Engineer: The surface this nanobody covers on its target, a DUF4375 domain-containing protein from Planctomycetaceae, is mostly helical, with nonpolar side chains among polar ones.

The target sequence is: MSERLEEKTNPLMEAVTSDARWELEDELLVQVLGFTLYGYAFGVGRVIFLMDVEDINASVAGQLAALGVGPKYAQGLVEAAFECFMNEEDQSVHSQLVNIGHSHIASEDLSECVESIFKNTETLREHME

The starting binder is: DVQLQESGGGLVQAGGSLRLSCAASGSILNFMAVGWWRQAPGKEREFVARIFIFGSAKLADSVKGRFTISIDSAENTLALQMNRLKPEDTAVYYCFAVAKFAYWGQGTQVTVSS

Folding the sequences together gives this model.
């Protein structure tokens, strides 16, 4: 079950992690990637593959942990992203990132999704400095 | 409109402690990150601490081990626990929050006497 989901998410993850702008130590970027990835993976897993939510969440947490973030960190991020997605009234920046990822589930080319991850990170970074 | 209001500042002797709070008019969980900057007279603003809402905290080297940043989502507040205060910590402390825009409080004065 999760292998089919990962065949869809791996191109996104590979494109992001092979980009010159990628740095695992950049927590803001990891956060933006994590919420965006969750929205994409949830949509693909739930809508296209009809997977149980628990299996989607475990797959995404595993993919984030495989990048080198801590397993508890990855799990906490996935739980937060799930709660954002389940609350239709959530107006947080996290919910916006999840929705962006979800909007790409039918896309043949994920380059816009990849670019949004880096551009949204820089927009947020400008407000933190 | 998001408004941030600091409280808990005051005068304290060196070695003492203070706890600053920041109340937000909207849900603090709507932000990517929240934190504290400070500014002493005649100096530029200096980063103190920041915490991602669903992530980790970062503190400036000058306050590591003495200050702790935390969020109380039930009270909708950000806190800065300041221990072993030094005269060099004297400043106006500003709460900030980051989402689509940056938001700042008006500041609270902390004065540490020798």
């Amino acid at each position: 079950m999760s292998e089919r989901l990962e065949e869809k998410t791996n191109p996104l993850m590979e494109a992001v992690t092979s980009d010159a702008r990628w740095e695992l130590e950049d927590e803001l970027l990891v956060q933006v990637l994590g919420f965006t990835l969750y929205g994409y993976a949830f949509g693909v897993g739930r809508v296209i593959f009809l997977m149980d939510v628990e299996d989607i969440n475990a797959s995404v947490a595993g993919q984030l942990a495989a990048l080198g973030v801590g397993p508890k960190y990855a799990q906490g991020l996935v739980e937060a992203a799930f709660e954002c997605f389940m609350n239709e009234e959530d107006q947080s920046v996290h919910s916006q990132l999840v929705n962006i990822g979800h909007s790409h589930i039918a896309s043949e080319d994920l380059s816009e999704c990849v670019e949004s991850i880096f551009k949204n990170t820089e927009t947020l970074r400008e407000h933190m400095e | 409109d998001v408004q941030l209001q600091e409280s808990g500042g005051g005068l304290v002797q060196a070695g003492g402690s203070l706890r600053l709070s920041c109340a937000a008019s909207g849900s603090i969980l709507n932000f990517m990150a929240v934190g504290w900057w400070r500014q002493a007279p005649g100096k530029e603003r200096e980063f103190v601490a920041r915490i991602f809402i669903f992530g980790s905290a970062k503190l400036a080297d000058s306050v590591k081990g003495r200050f702790t940043i935390s969020i109380d989502s039930a009270e909708n507040t950000l806190a800065l626990q300041m221990n072993r205060l030094k005269p060099e910590d004297t400043a106006v402390y500003y709460c900030f929050a980051v989402a689509k825009f940056a938001y700042w409080g008006q500041g609270t004065q902390v004065t540490v006497s020798s």

How do they meet?

Analyst: Numbering each chain sequentially, the binder's CDR1 lies against target L28 and S92 to H94. CDR2 covers target E27, L28, Q31, F35, A80, H94 and M128, and CDR3 meets H127 and M128. All structures and changes in binding here are predictions, not measurements. Each design is built on and compared with the best so far, the reference.

Engineer: Binder M32, in CDR1, rests against target L28, V93 and H94. What does M32Q do?

Analyst: The design is inferior by the score, and its placement on the target is uncertain. Glutamine has about methionine's reach, but its polar amide probably suits these largely nonpolar neighbours less well.

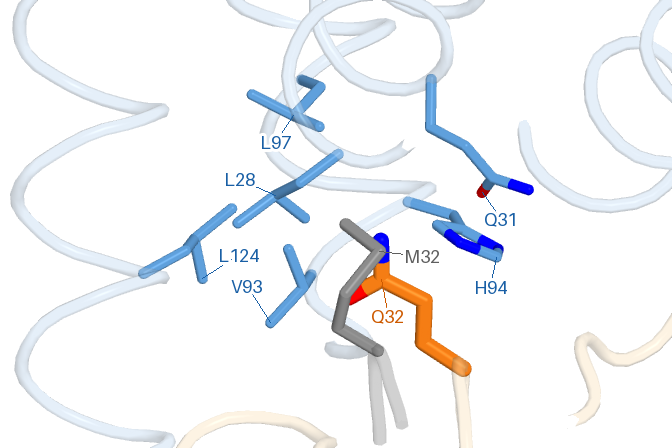
M32Q near target L28, Q31, V93, H94 and L124, with the old side chain gray, the new one orange and target residues blue. Only one of the repeated predictions is pictured each time, with dashes for its possible hydrogen bonds; only those that persist from model to model count as bonds in the text.

Engineer: In CDR2, binder F52 touches target E27, L28 and M128. How does F52L fare?

Analyst: It is superior by the score and becomes the reference. L52 keeps target E27 and L28 but leaves M128, as does binder R50, while binder M32 gains target L124. The smaller side chain, still nonpolar, may let the neighbouring loop settle closer.

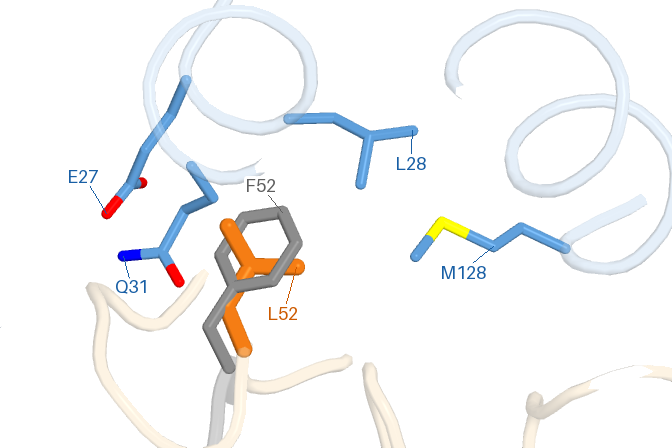
F52L beside target E27, L28, Q31 and M128.

Engineer: Binder F54 sits against target F35, A80 and H94, and its backbone hydrogen bonds to Q31. What about F54I?

Analyst: By the score, that is inferior. I54 retains the backbone bond and target H94 but loses F35 and A80. Isoleucine is hydrophobic too, yet seems too short to span the patch the ring covers.

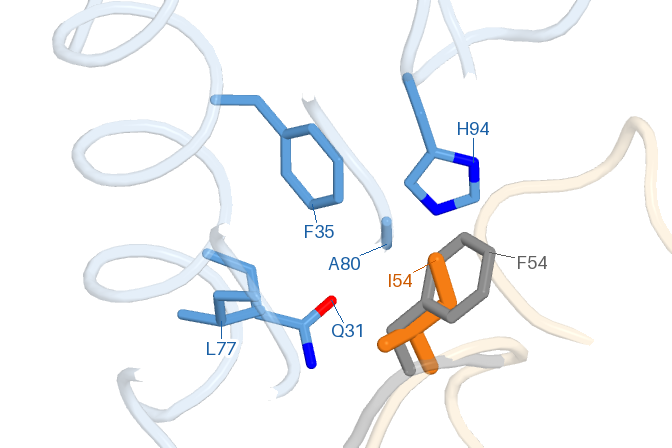
F54I among target Q31, F35, L77, A80 and H94.

Engineer: Binder M32 now touches target L28, V93, H94 and L124, while V98 in CDR3 meets target H127 and M128. What happens with M32Y/V98H?

Analyst: The pair is far inferior by the score, with no dependable bound arrangement. Both mutations bring rigid rings that could crowd the interface, but their effects cannot be separated.

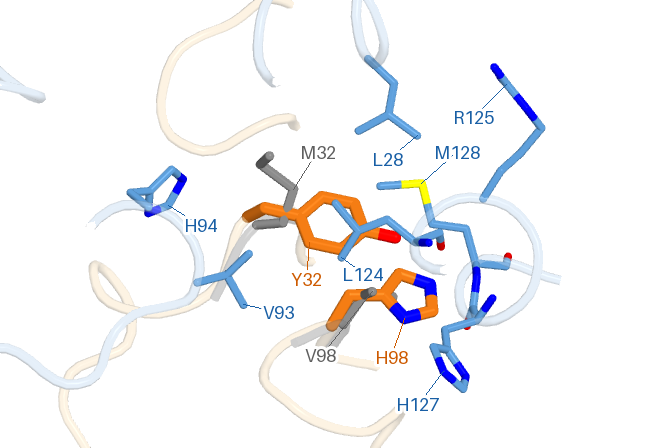
M32Y/V98H laid onto the reference's pose, near target L28, V93, H94, L124, H127 and M128.

Engineer: And F54T, replacing the binder ring that lies on target F35, A80 and H94?

Analyst: It is inferior by the score, by a wide margin, and cannot be placed reliably. Threonine is small and partly polar, so it probably leaves much of that hydrophobic patch uncovered.

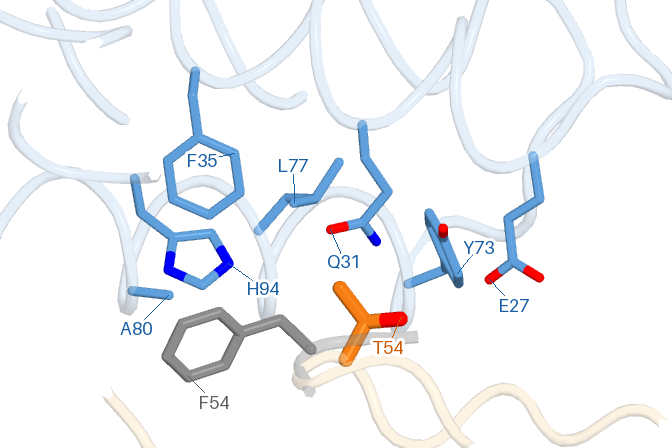
F54T overlaid on the reference's pose, with target Q31, F35, L77, A80 and H94.

Engineer: Binder A33 in CDR1 touches target M128. How does A33L compare?

Analyst: It comes out far inferior by the score, leaving no trustworthy contacts to inspect. Alanine's methyl group already reaches the target, so there may be no room for three more carbons.

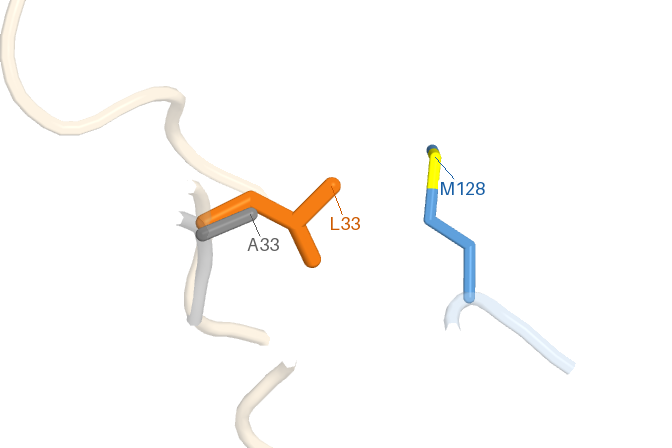
A33L next to target M128.

Engineer: In CDR3, binder A99 only grazes target V93, L124 and H127, and binder F101 just brushes H127. What comes of A99I/F101S?

Analyst: A design far inferior by the score, with an unresolved position on the target. Such light contacts do not explain it. Added bulk at 99 or a reshaped loop is possible, but neither mutation can be singled out.

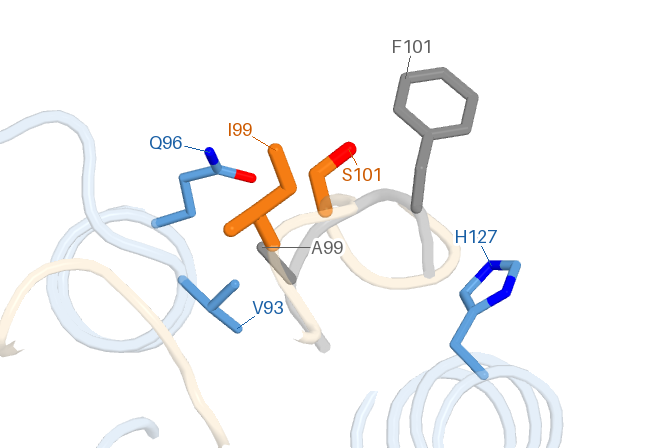
A99I/F101S near target V93, Q96 and H127.

Engineer: Binder L52 leans on target E27 and L28, and the backbone of binder K100 hydrogen bonds to target H127. What about L52N/K100N?

Analyst: By the score it is far inferior, and no convincing complex emerges. Asparagine resembles leucine in size but is polar, which could spoil the packing against target L28. The mutation at 100 may also contribute.

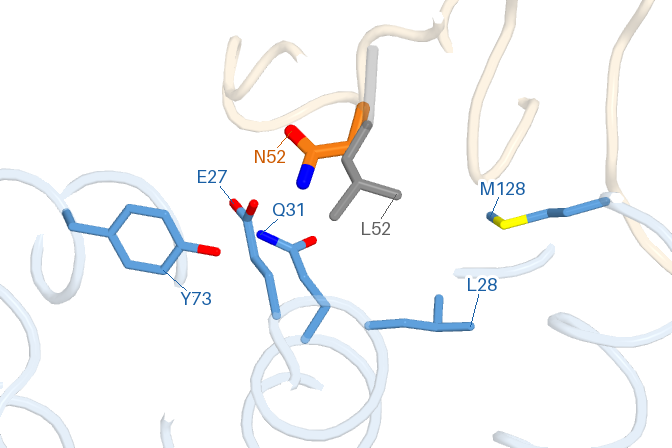
L52N, with the variant laid onto the reference's pose, beside target E27, L28, Q31, Y73 and M128.

Engineer: Back at binder A33, against target M128, what does A33I give?

Analyst: This design is far inferior by the score too, and its pose is uncertain. Leucine and isoleucine branch differently yet fare alike, which suggests that size is the difficulty.

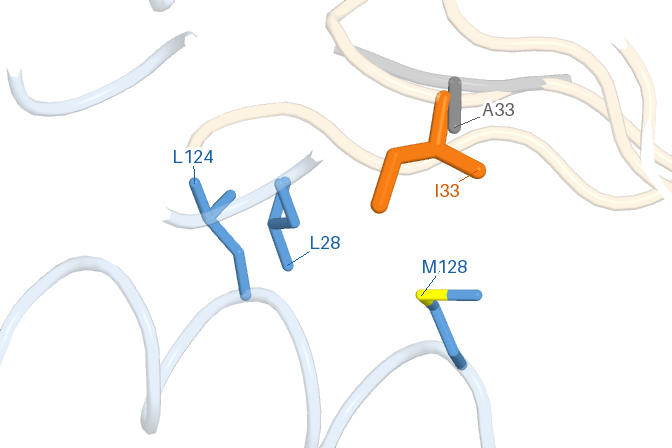
A33I with target L28, L124 and M128.

Engineer: F54H puts a different ring where the binder meets target F35, A80 and H94. How does it do?

Analyst: It ranks as far inferior by the score, without a reliable placement. Histidine is smaller and more polar than phenylalanine. Taken with isoleucine and threonine, this suggests that the patch needs both reach and hydrophobicity.

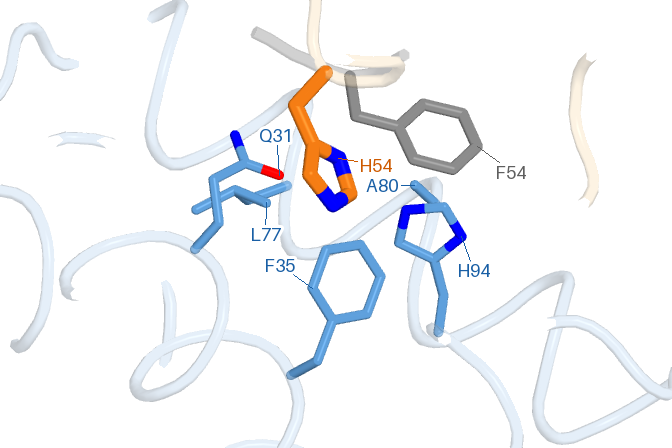
F54H superimposed on the reference's pose, among target Q31, F35, L77, A80 and H94.

Engineer: And L52H, where the binder's leucine touches target E27 and L28?

Analyst: The result is far inferior by the score, and its contacts cannot be assigned with confidence. Since the larger phenylalanine can occupy this position, histidine's polarity is a likelier cause than its bulk.

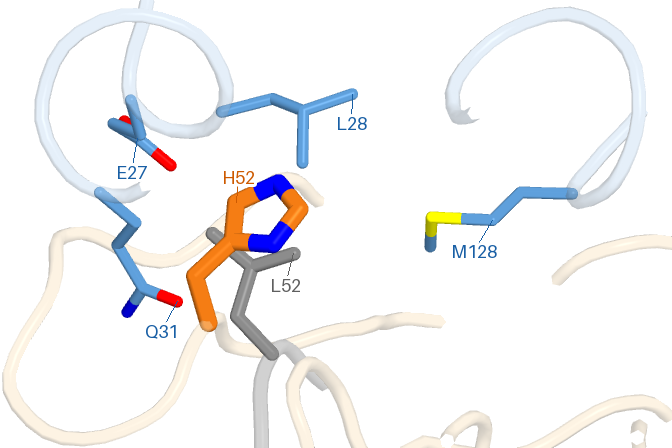
L52H near target E27, L28, Q31 and M128.

Engineer: Binder F101 makes only glancing contact with target H127. What does F101E do?

Analyst: It proves superior by the score, so the reference now carries F52L/F101E. E101 also merely skims target H127, and the contacts do not explain the gain. A charged side chain may simply suit a position with so little target to cover it.

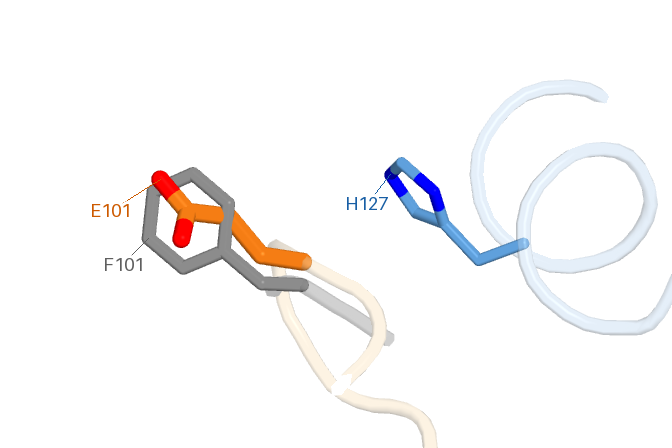
F101E beside target H127.

Engineer: In this reference, binder M32 contacts target L28, Q31, H94, L124 and M128. How does M32L turn out?

Analyst: Far inferior by the score, with no dependable pose. Leucine keeps the hydrophobic character but is shorter and branched. As glutamine is also inferior, the site seems to favor a chain that is at once slender, flexible and nonpolar.

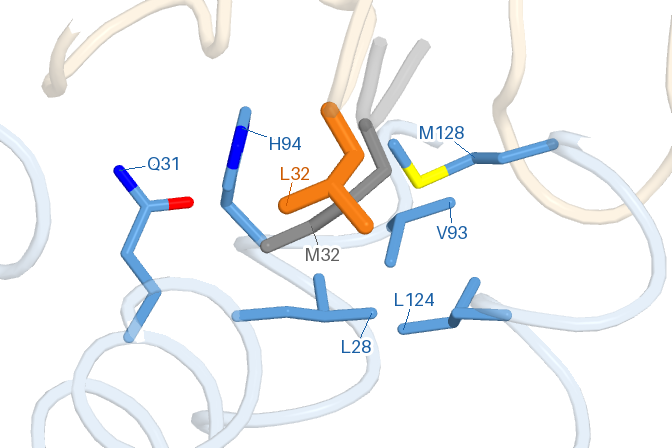
M32L among target L28, Q31, V93, H94, L124 and M128.

Engineer: Binder K100 bonds through its backbone to target H127, and binder A102 rests on that same histidine. What about K100F/A102S?

Analyst: This pair is superior by the score, and both mutations join the reference. F100 keeps the backbone bond and adds packing against target V93, Q96, N120, T123 and L124. S102 hydrogen bonds to both the backbone and side chain of target H127. The ring plausibly buries surface that lysine leaves open, while the hydroxyl adds polar pairing, but neither can be credited alone.

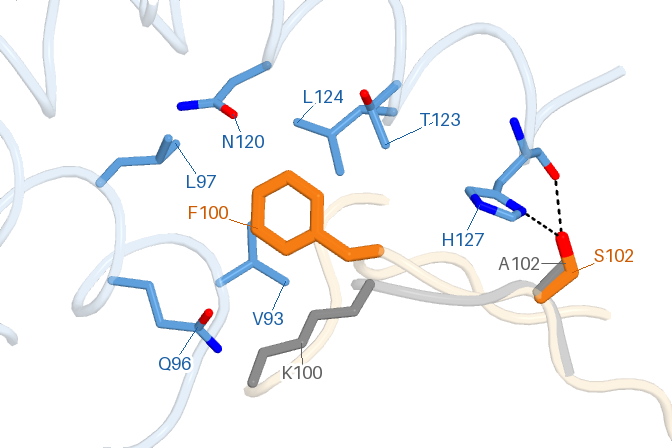
K100F/A102S with target V93, Q96, N120, T123, L124 and H127.

Engineer: In CDR2, binder G55 lightly touches target E27, Q31 and Y73, while binder S56 hydrogen bonds to E27 through backbone and side chain. What follows from G55V/S56P?

Analyst: By the score, the design is far inferior. V55 presses against target E27, Q31 and Y73, but P56 holds no lasting contact. Target Q31 loses its contact with binder M32 and its bond to the F54 backbone, bonding to the binder's I53 backbone instead. Proline lacks serine's hydroxyl and backbone NH, and valine cannot easily adopt some glycine conformations, so either could disturb the loop.

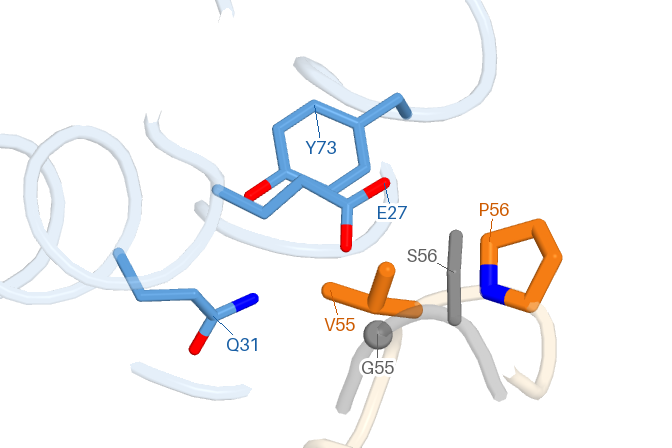
G55V/S56P near target E27, Q31 and Y73.

Engineer: Binder V98 lies against target H127 and M128. What is the effect of V98Y?

Analyst: It makes the design far inferior by the score. Y98 keeps both neighbours and adds target L124, but binder W37 loses target E129 and binder L52 loses target L28. The large ring may shift the whole binder, so a local gain in contact costs packing elsewhere.

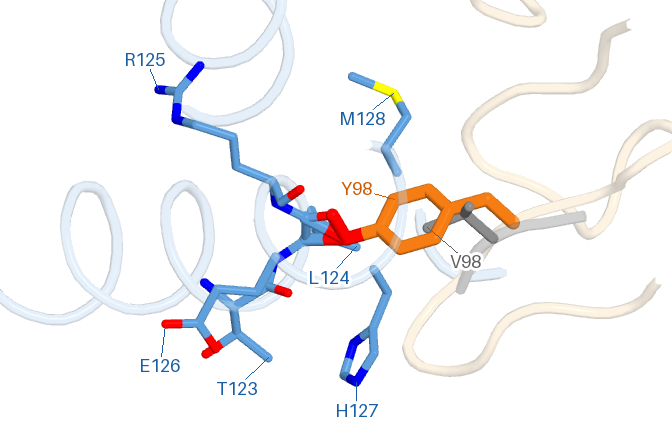
V98Y alongside target T123 to M128.

Engineer: Which design is best overall?

Analyst: The one carrying F52L/K100F/F101E/A102S. It is far superior to the start by the score, and its interface is predicted with confidence.

Its sequence is: DVQLQESGGGLVQAGGSLRLSCAASGSILNFMAVGWWRQAPGKEREFVARILIFGSAKLADSVKGRFTISIDSAENTLALQMNRLKPEDTAVYYCFAVAFESYWGQGTQVTVSS

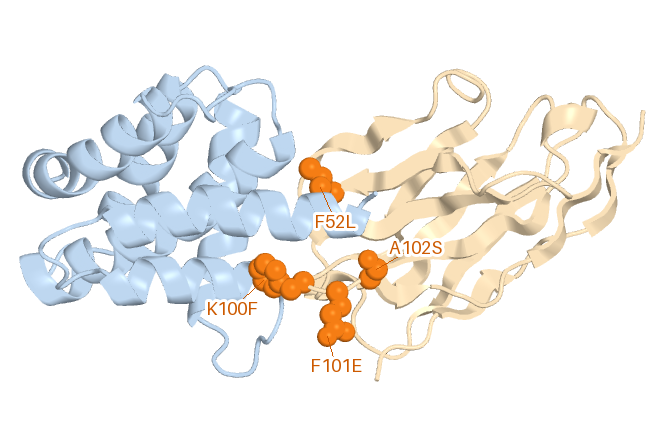
The whole final complex, with the target pale blue, the binder pale orange and side chains that differ from the start as orange spheres.

Engineer: What does this target want from a binder?

Analyst: The predictions favor nonpolar side chains closely matched to their sites. On the binder, that means flexible M32 among target L28, V93, H94 and L124, leucine at 52 against target L28, and phenylalanine at 54 over target F35 and A80. Binder A33 and V98 stay compact beside target M128. In CDR3, F100 and S102 are favored as a pair, one covering the surface between target V93 and L124, the other bonding to H127. Glutamate is preferred to phenylalanine at the lightly engaged binder position 101.

Hydrogen bonds surround this packing, from binder N30 to target V93, binder F54 to target Q31 and binder S56 to target E27. The predictions argue against polar replacements at binder 32, 52 and 54, shorter branched chains at 32 and 54, extra bulk at 33 and 98, and stiffening 55 and 56 together.